# Nanobody mutations against the endodeoxyribonuclease RusA

The target was RusA, a crossover junction endodeoxyribonuclease that resolves four-way DNA junctions. The site was a group of strands bearing aromatic, aliphatic and acidic side chains, flanked by loops near both ends of the chain.

Target sequence: MRPTVRLQLPYPPSVNSYWRANGHRRFISKEGVAFTKEVDLIVKQSGAKSFGENRVAISVMIHPRSKRKFDLDNTLKAILDALMKAGMYNDDSQIDYIEIARGEAVPKGAAVIHLYDFIGEEHGSTK

Starting nanobody, 118 residues: QVQLQESGGGLVQAGGSLRLSCAASGSTSGIGIMGWYRQAPGKEREFVAAIGIYGGTLYADSVKGRFTISRDNAKNTVYLQMNSLKPEDTAVYYCAVLLPEGDGRPYWGQGTQVTVSS

Modelled complex:
Amino acid sequence: MRPTVRLQLPYPPSVNSYWRANGHRRFISKEGVAFTKEVDLIVKQSGAKSFGENRVAISVMIHPRSKRKFDLDNTLKAILDALMKAGMYNDDSQIDYIEIARGEAVPKGAAVIHLYDFIGEEHGSTK
Amino acid sequence: QVQLQESGGGLVQAGGSLRLSCAASGSTSGIGIMGWYRQAPGKEREFVAAIGIYGGTLYADSVKGRFTISRDNAKNTVYLQMNSLKPEDTAVYYCAVLLPEGDGRPYWGQGTQVTVSS
């Protein structure tokens, strides 16, 4: 049995702030490292178990810091990468379903995440 | 524990329409992702459509443009409007739900038969 995982994360860095280039190399920026580390701590404190190799569905609510327009998908890369590095799943290819929505602005922003076993290995005849 | 009540199946001529419903009860925190799967005799169960907590939708390629999934969160009910039905849509249709704070396993309905005659 795999429980649904709910996490509240800090506001993610944009995709442009997550990676840096230095010559021919790419590396995670200081902002990306800080976000990834905080997500890892949140996952550990939650007691959530990895989805392993299961197919995963994810629902994301982004609470911006202000009512200014922003590209909703710019936040997604950092979230998915941080969750993978925290061990929630092994590879982004496991994700069969993603929804992302804009919520109301809150101080400092936030991201509310739900992770599910999307299809699982359930055979419908037994349930 | 969640209970699912499916309805709306039946016999319909090709080109016709049906609307399936699945009402979920027994959850105090609402219902997470809801969806529809189908299984024809002798075949594996296949994905048809899903709708998320925030209204995002996903469709199998074989039904895209013909089927529409929707939900009424006040009634904890998911709907599947099936238009332009074809004989290959004949199957038992199963409702599936995931709880946002549940044990992570999907809850399945009992299934409702859809038969499309030519």

All structures and outcomes here came from a model and remain unverified by experiment. Numbering runs sequentially along each chain, without an antibody scheme. Each variant was compared with the baseline, the best design up to that point.

## G52D/G104S

Nanobody G52, in CDR2, hydrogen-bonded through its backbone to target Y97, while G104 in CDR3 only grazed target R2, P3, T4 and D117. Predicted binding was reduced, and the variant had no reliable pose. Either added side chain may have crowded its surroundings or restricted a backbone that needed glycine's flexibility.

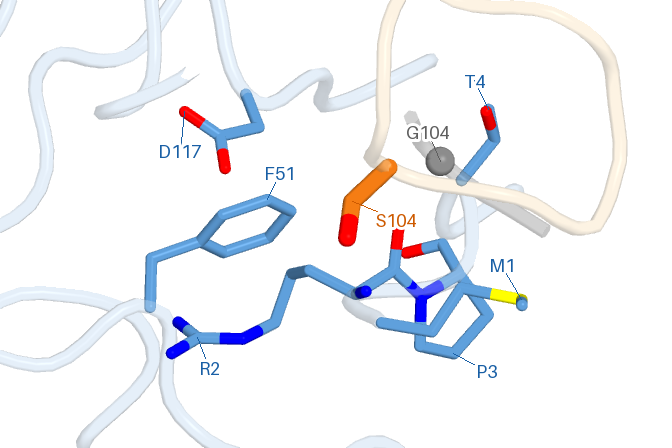
G104S laid onto the baseline pose near target R2, P3, T4 and D117, with the old side chain gray, the new one orange and target residues blue. The close-ups each come from a single predicted structure, whose polar contacts are dashed; the text counts only contacts that most of the models share.

## Y54G/L99I/D103N

Y54 of CDR2 lay against target S59, M61, E99 and A101, its backbone bonded to E99. In CDR3, the L99 backbone bonded to target T4, and D103 brushed target R2, P3 and T4. Together the mutations reduced predicted binding and left the placement uncertain. Losing the broad tyrosine ring was a plausible cause, though it was not isolated.

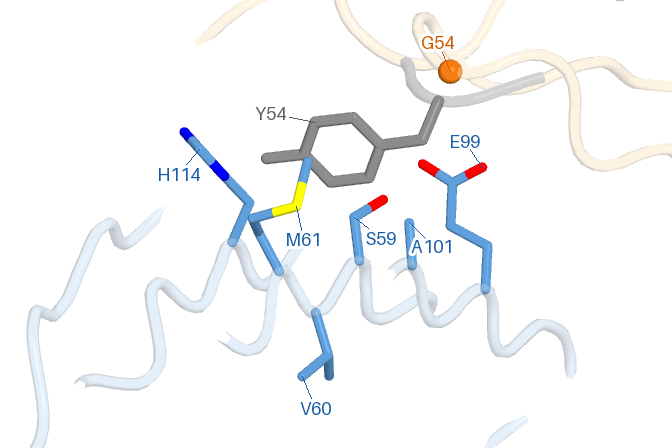
Y54G laid onto the baseline pose beside target S59, M61, E99 and A101.

## L98R

CDR3 residue L98 rested on target Y116. With arginine there, predicted binding was reduced and no dependable pose emerged. A charged group was probably a poor substitute for leucine's compact nonpolar surface against that ring.

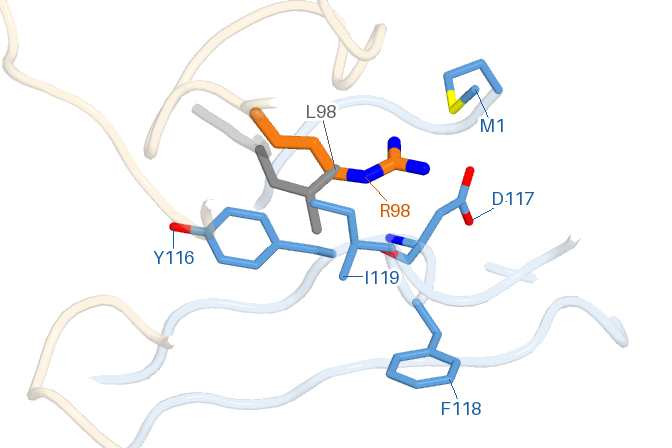
L98R with target M1, Y116, D117, F118 and I119.

## G102A

G102 in CDR3 made only glancing contact with target P3 and T4. Adding a methyl group reduced predicted binding, and the model could not settle on a pose. Such light contacts did not explain this; the loop may have needed a conformation that favors glycine.

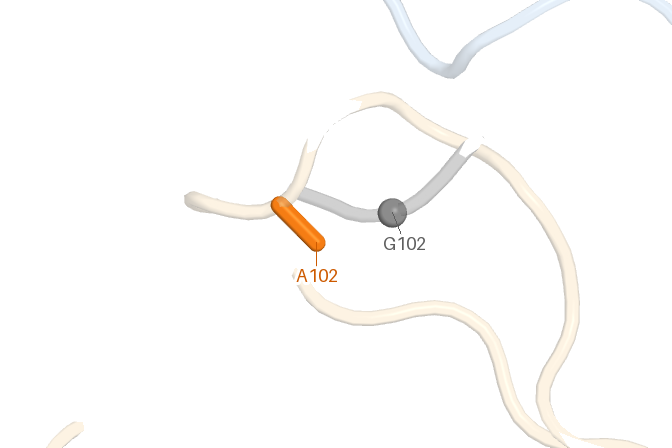
G102A, with no target residue near enough to draw.

## Y54F/L58R

Y54 covered the target patch around M61 and E99, and L58, also in CDR2, leaned on target Y97 and F118. The pair reduced predicted binding. Without a trustworthy pose, removal of the hydroxyl could not be separated from the arrival of a bulky cation.

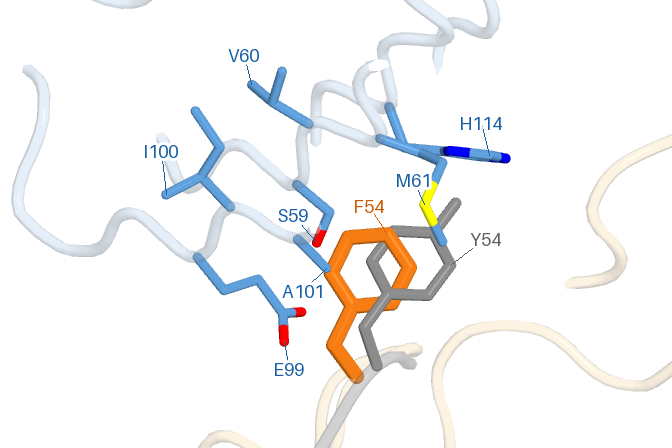
Y54F with target S59, V60, M61, E99 and A101.

## G56Q

The backbone of CDR2 residue G56 hydrogen-bonded to target Y97 and E99. Glutamine improved predicted binding, and this variant became the baseline.

Q56 kept the backbone bond to Y97, though not the one to E99 in this model, and now packed against both residues. Nanobody R105 lost contact with target M1. The long, neutral side chain likely added contact surface without bringing a negative charge next to the target's glutamate.

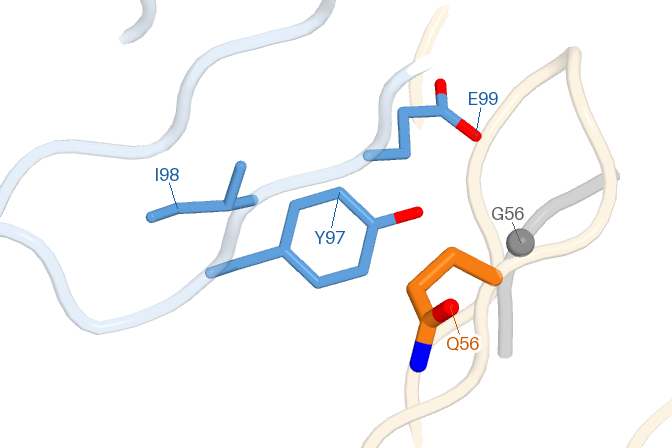
G56Q beside target Y97, I98 and E99.

## L99A

Nanobody L99 held target T4 through a backbone hydrogen bond. Predicted binding was sharply reduced by alanine, with no credible pose. Since alanine can form the same bond, the leucine side chain may have served to shape CDR3.

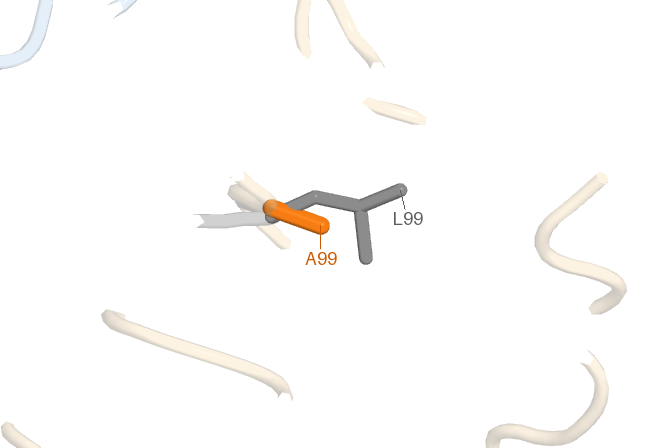
L99A, with no target residue within drawing range.

## L58V

L58 spanned the rings of target Y97 and F118. Shortening it to valine greatly reduced predicted binding. V58 still touched Y97 but no longer F118, and nanobody Q56 also lost its packing on Y97. The position seemed to need enough length to reach both rings.

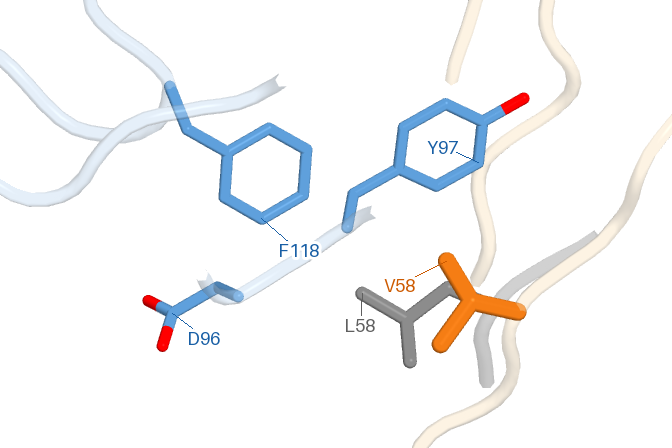
L58V with target D96, Y97 and F118.

## I33Y/I53T/Y54D

I33 in CDR1 sat against target Y97, Y116 and F118. The I53 and Y54 backbones bonded to target E99, and the Y54 ring covered the neighboring patch. A large reduction in predicted binding followed, and the pose became unreliable. Tyrosine might have crowded the target's aromatic cluster, or aspartate might have been repelled by target E99.

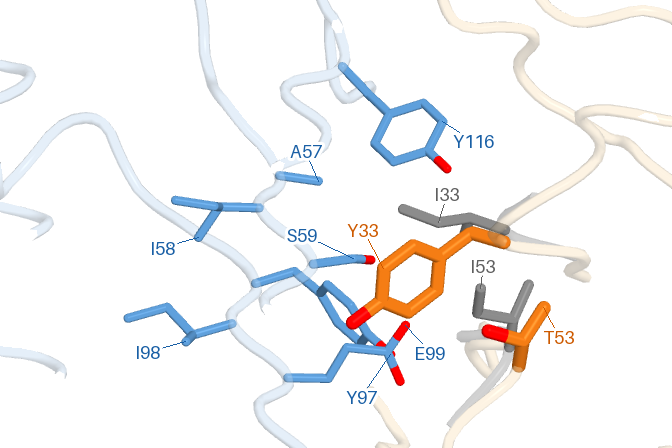
I33Y and I53T laid onto the baseline pose near target Y97, E99 and Y116.

## I33L/P100V

I33 contacted target Y97, Y116 and F118, whereas CDR3 residue P100 only skimmed target T4, H114 and Y116. Predicted binding improved, and both mutations were carried forward.

L33 packed on Y97 and F118 but not Y116. V100 met H114 and formed a backbone hydrogen bond to T4. Nanobody F47 and Y54 gained contact with target F118 and V60, respectively, although nanobody D61 came near the like charge of target E121. Replacing proline frees a backbone NH and loosens the loop, which may have helped, but the two mutations were not separated.

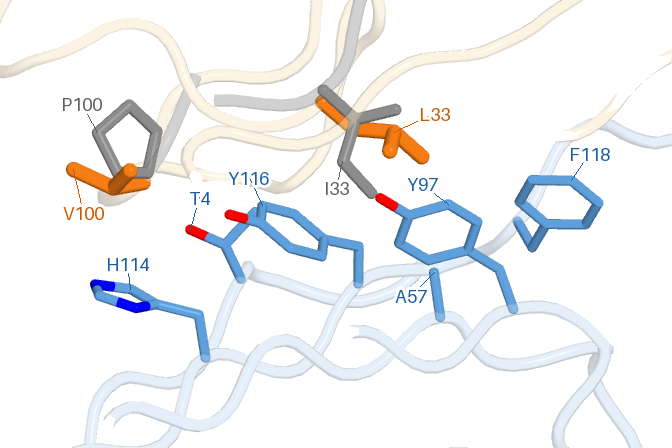
I33L and P100V with target T4, Y97, H114, Y116 and F118.

## L33I/Y54F

L33 lay on target Y97 and F118, and Y54 on target S59, V60, M61, E99 and A101. This combination reduced predicted binding substantially.

I33 exchanged F118 for Y116, and F54 exchanged S59 for target I100 while keeping its backbone bond to E99. Nanobody G55 and Q56 lost the backbone bonds they had to E99 in the baseline. A slight shift of CDR2 may have outweighed new contacts from nanobody Y37 and L98 to target G120 and I119, and the separation of nanobody D61 from target E121.

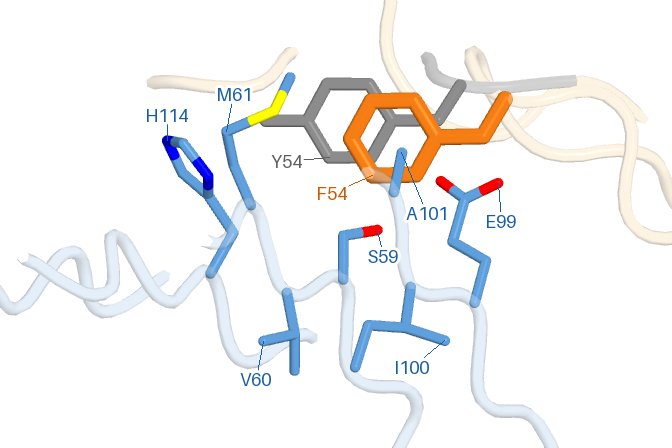
Y54F against target S59, V60, M61, E99, I100 and A101.

## I51N/I53L/Y54E

In CDR2, I51 was in marginal contact with target Y97, the I53 backbone bonded to target E99, and Y54 both bonded to and packed on E99. Predicted binding was heavily reduced, leaving no convincing pose. An acid beside target E99 was again suspect, though polar N51 could also have destabilized the loop.

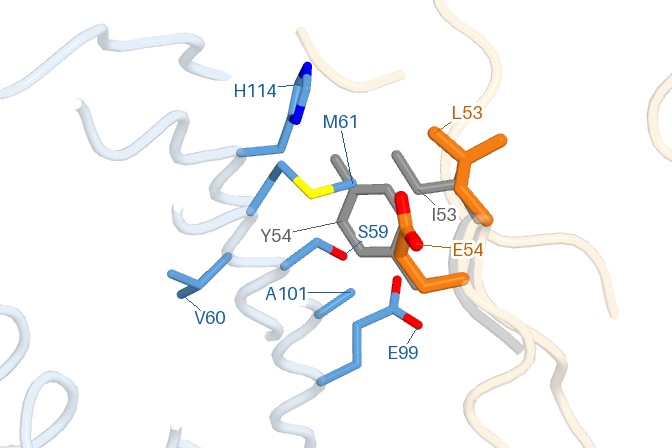
Y54E and I53L laid onto the baseline pose near target S59, M61, E99 and A101.

## Y54F

This mutation removed only the hydroxyl from the ring lying on target S59, V60, M61, E99 and A101. It reduced predicted binding by a wide margin, and the nanobody could not be placed reliably. Tyrosine itself therefore appeared to matter, consistent with every earlier replacement. The contacts did not show why, since its hydrogen bond came from the backbone.

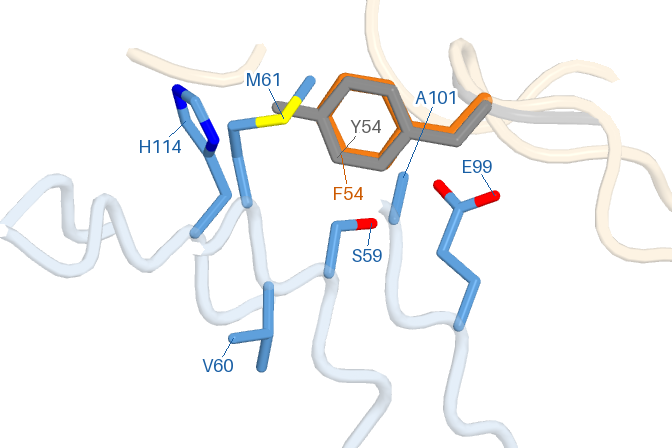
Y54F laid onto the baseline pose with target S59, V60, M61, E99 and A101.

## T57P/L58K/V100S

T57 lightly touched target Y97, and L58 bridged target Y97 and F118. V100 bonded to target T4 and rested on target H114. The three mutations improved predicted binding and entered the baseline.

K58 kept both aromatic contacts, packed on target D96 and hydrogen-bonded to its backbone. P57 remained peripheral, and S100 gave up valine's bond and packing. Nanobody W108 gained target I119, while nanobody F47 and D61 moved away from target E121. Lysine may have combined leucine's nonpolar reach with a useful polar tip, and proline may have stiffened CDR2, but no mutation here was tested alone.

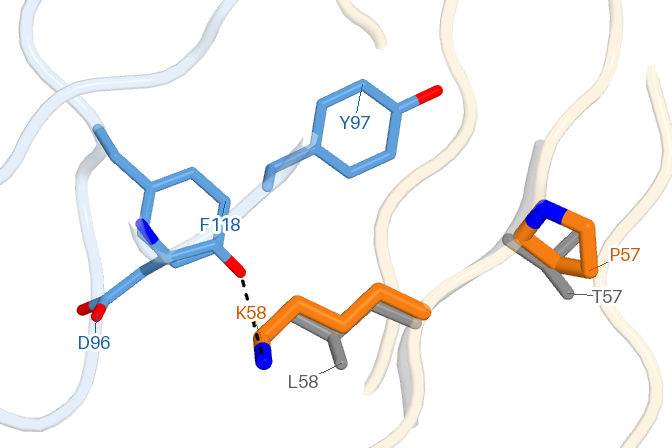
L58K and T57P beside target D96, Y97 and F118.

## P57S/G102L

P57 made little contact beyond brushing target Y97, while G102 now shared a backbone-to-backbone hydrogen bond with target T4. Predicted binding was strongly reduced, and no reliable pose remained. As with G102A, a side chain may have distorted CDR3, though losing proline could also have contributed.

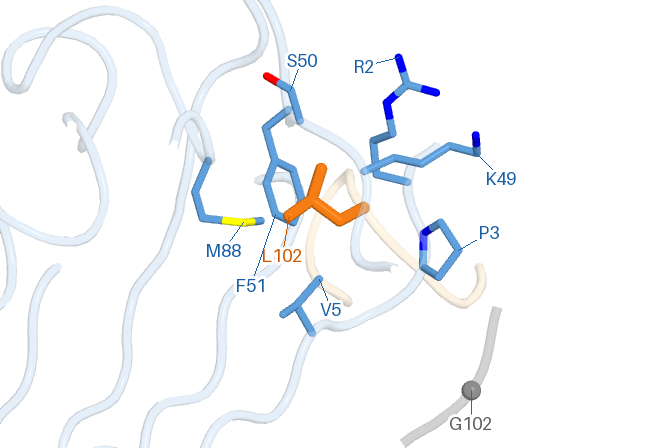
G102L laid onto the baseline pose near target R2, P3, V5 and F51.

## The final design

The best design carried I33L/G56Q/T57P/L58K/P100S relative to the start. Its predicted binding was greatly improved, with moderate confidence in the modelled interface.

Final sequence: QVQLQESGGGLVQAGGSLRLSCAASGSTSGIGLMGWYRQAPGKEREFVAAIGIYGQPKYADSVKGRFTISRDNAKNTVYLQMNSLKPEDTAVYYCAVLLSEGDGRPYWGQGTQVTVSS

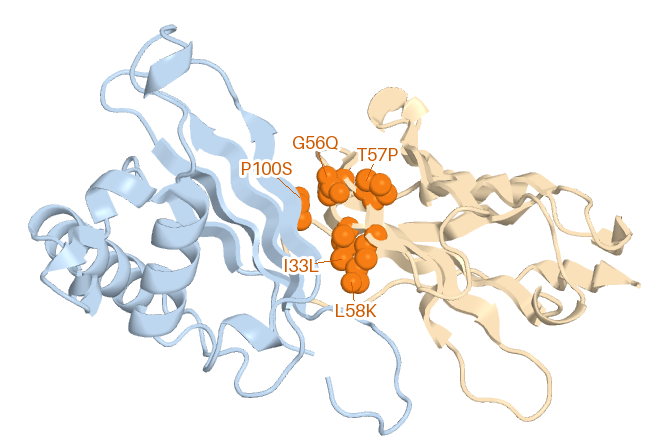
The final complex, with the target pale blue, the nanobody pale orange and side chains differing from the start as orange spheres.

## What the target wants from a binder

The predictions favored a CDR2 backbone hydrogen-bonded to target Y97 and E99 through positions 52 to 56, with tyrosine at 54 over the target M61 patch and glutamine at 56. Target Y97, Y116 and F118 were best matched by aliphatic surfaces: leucine at nanobody 33 and 98, and a sufficiently long side chain at 58, where lysine also reached target D96. Framework Y37, F47 and W108 covered the target loop from F118 to G120. In CDR3, the models favored leucine at 99 and glycine at 102, both bonding to target T4 through the backbone.

Single mutations argued against phenylalanine at 54, valine at 58, arginine at 98 and alanine at 99 or 102. Combined mutations cautioned, less directly, against acids in CDR2 and a bulky aromatic at 33.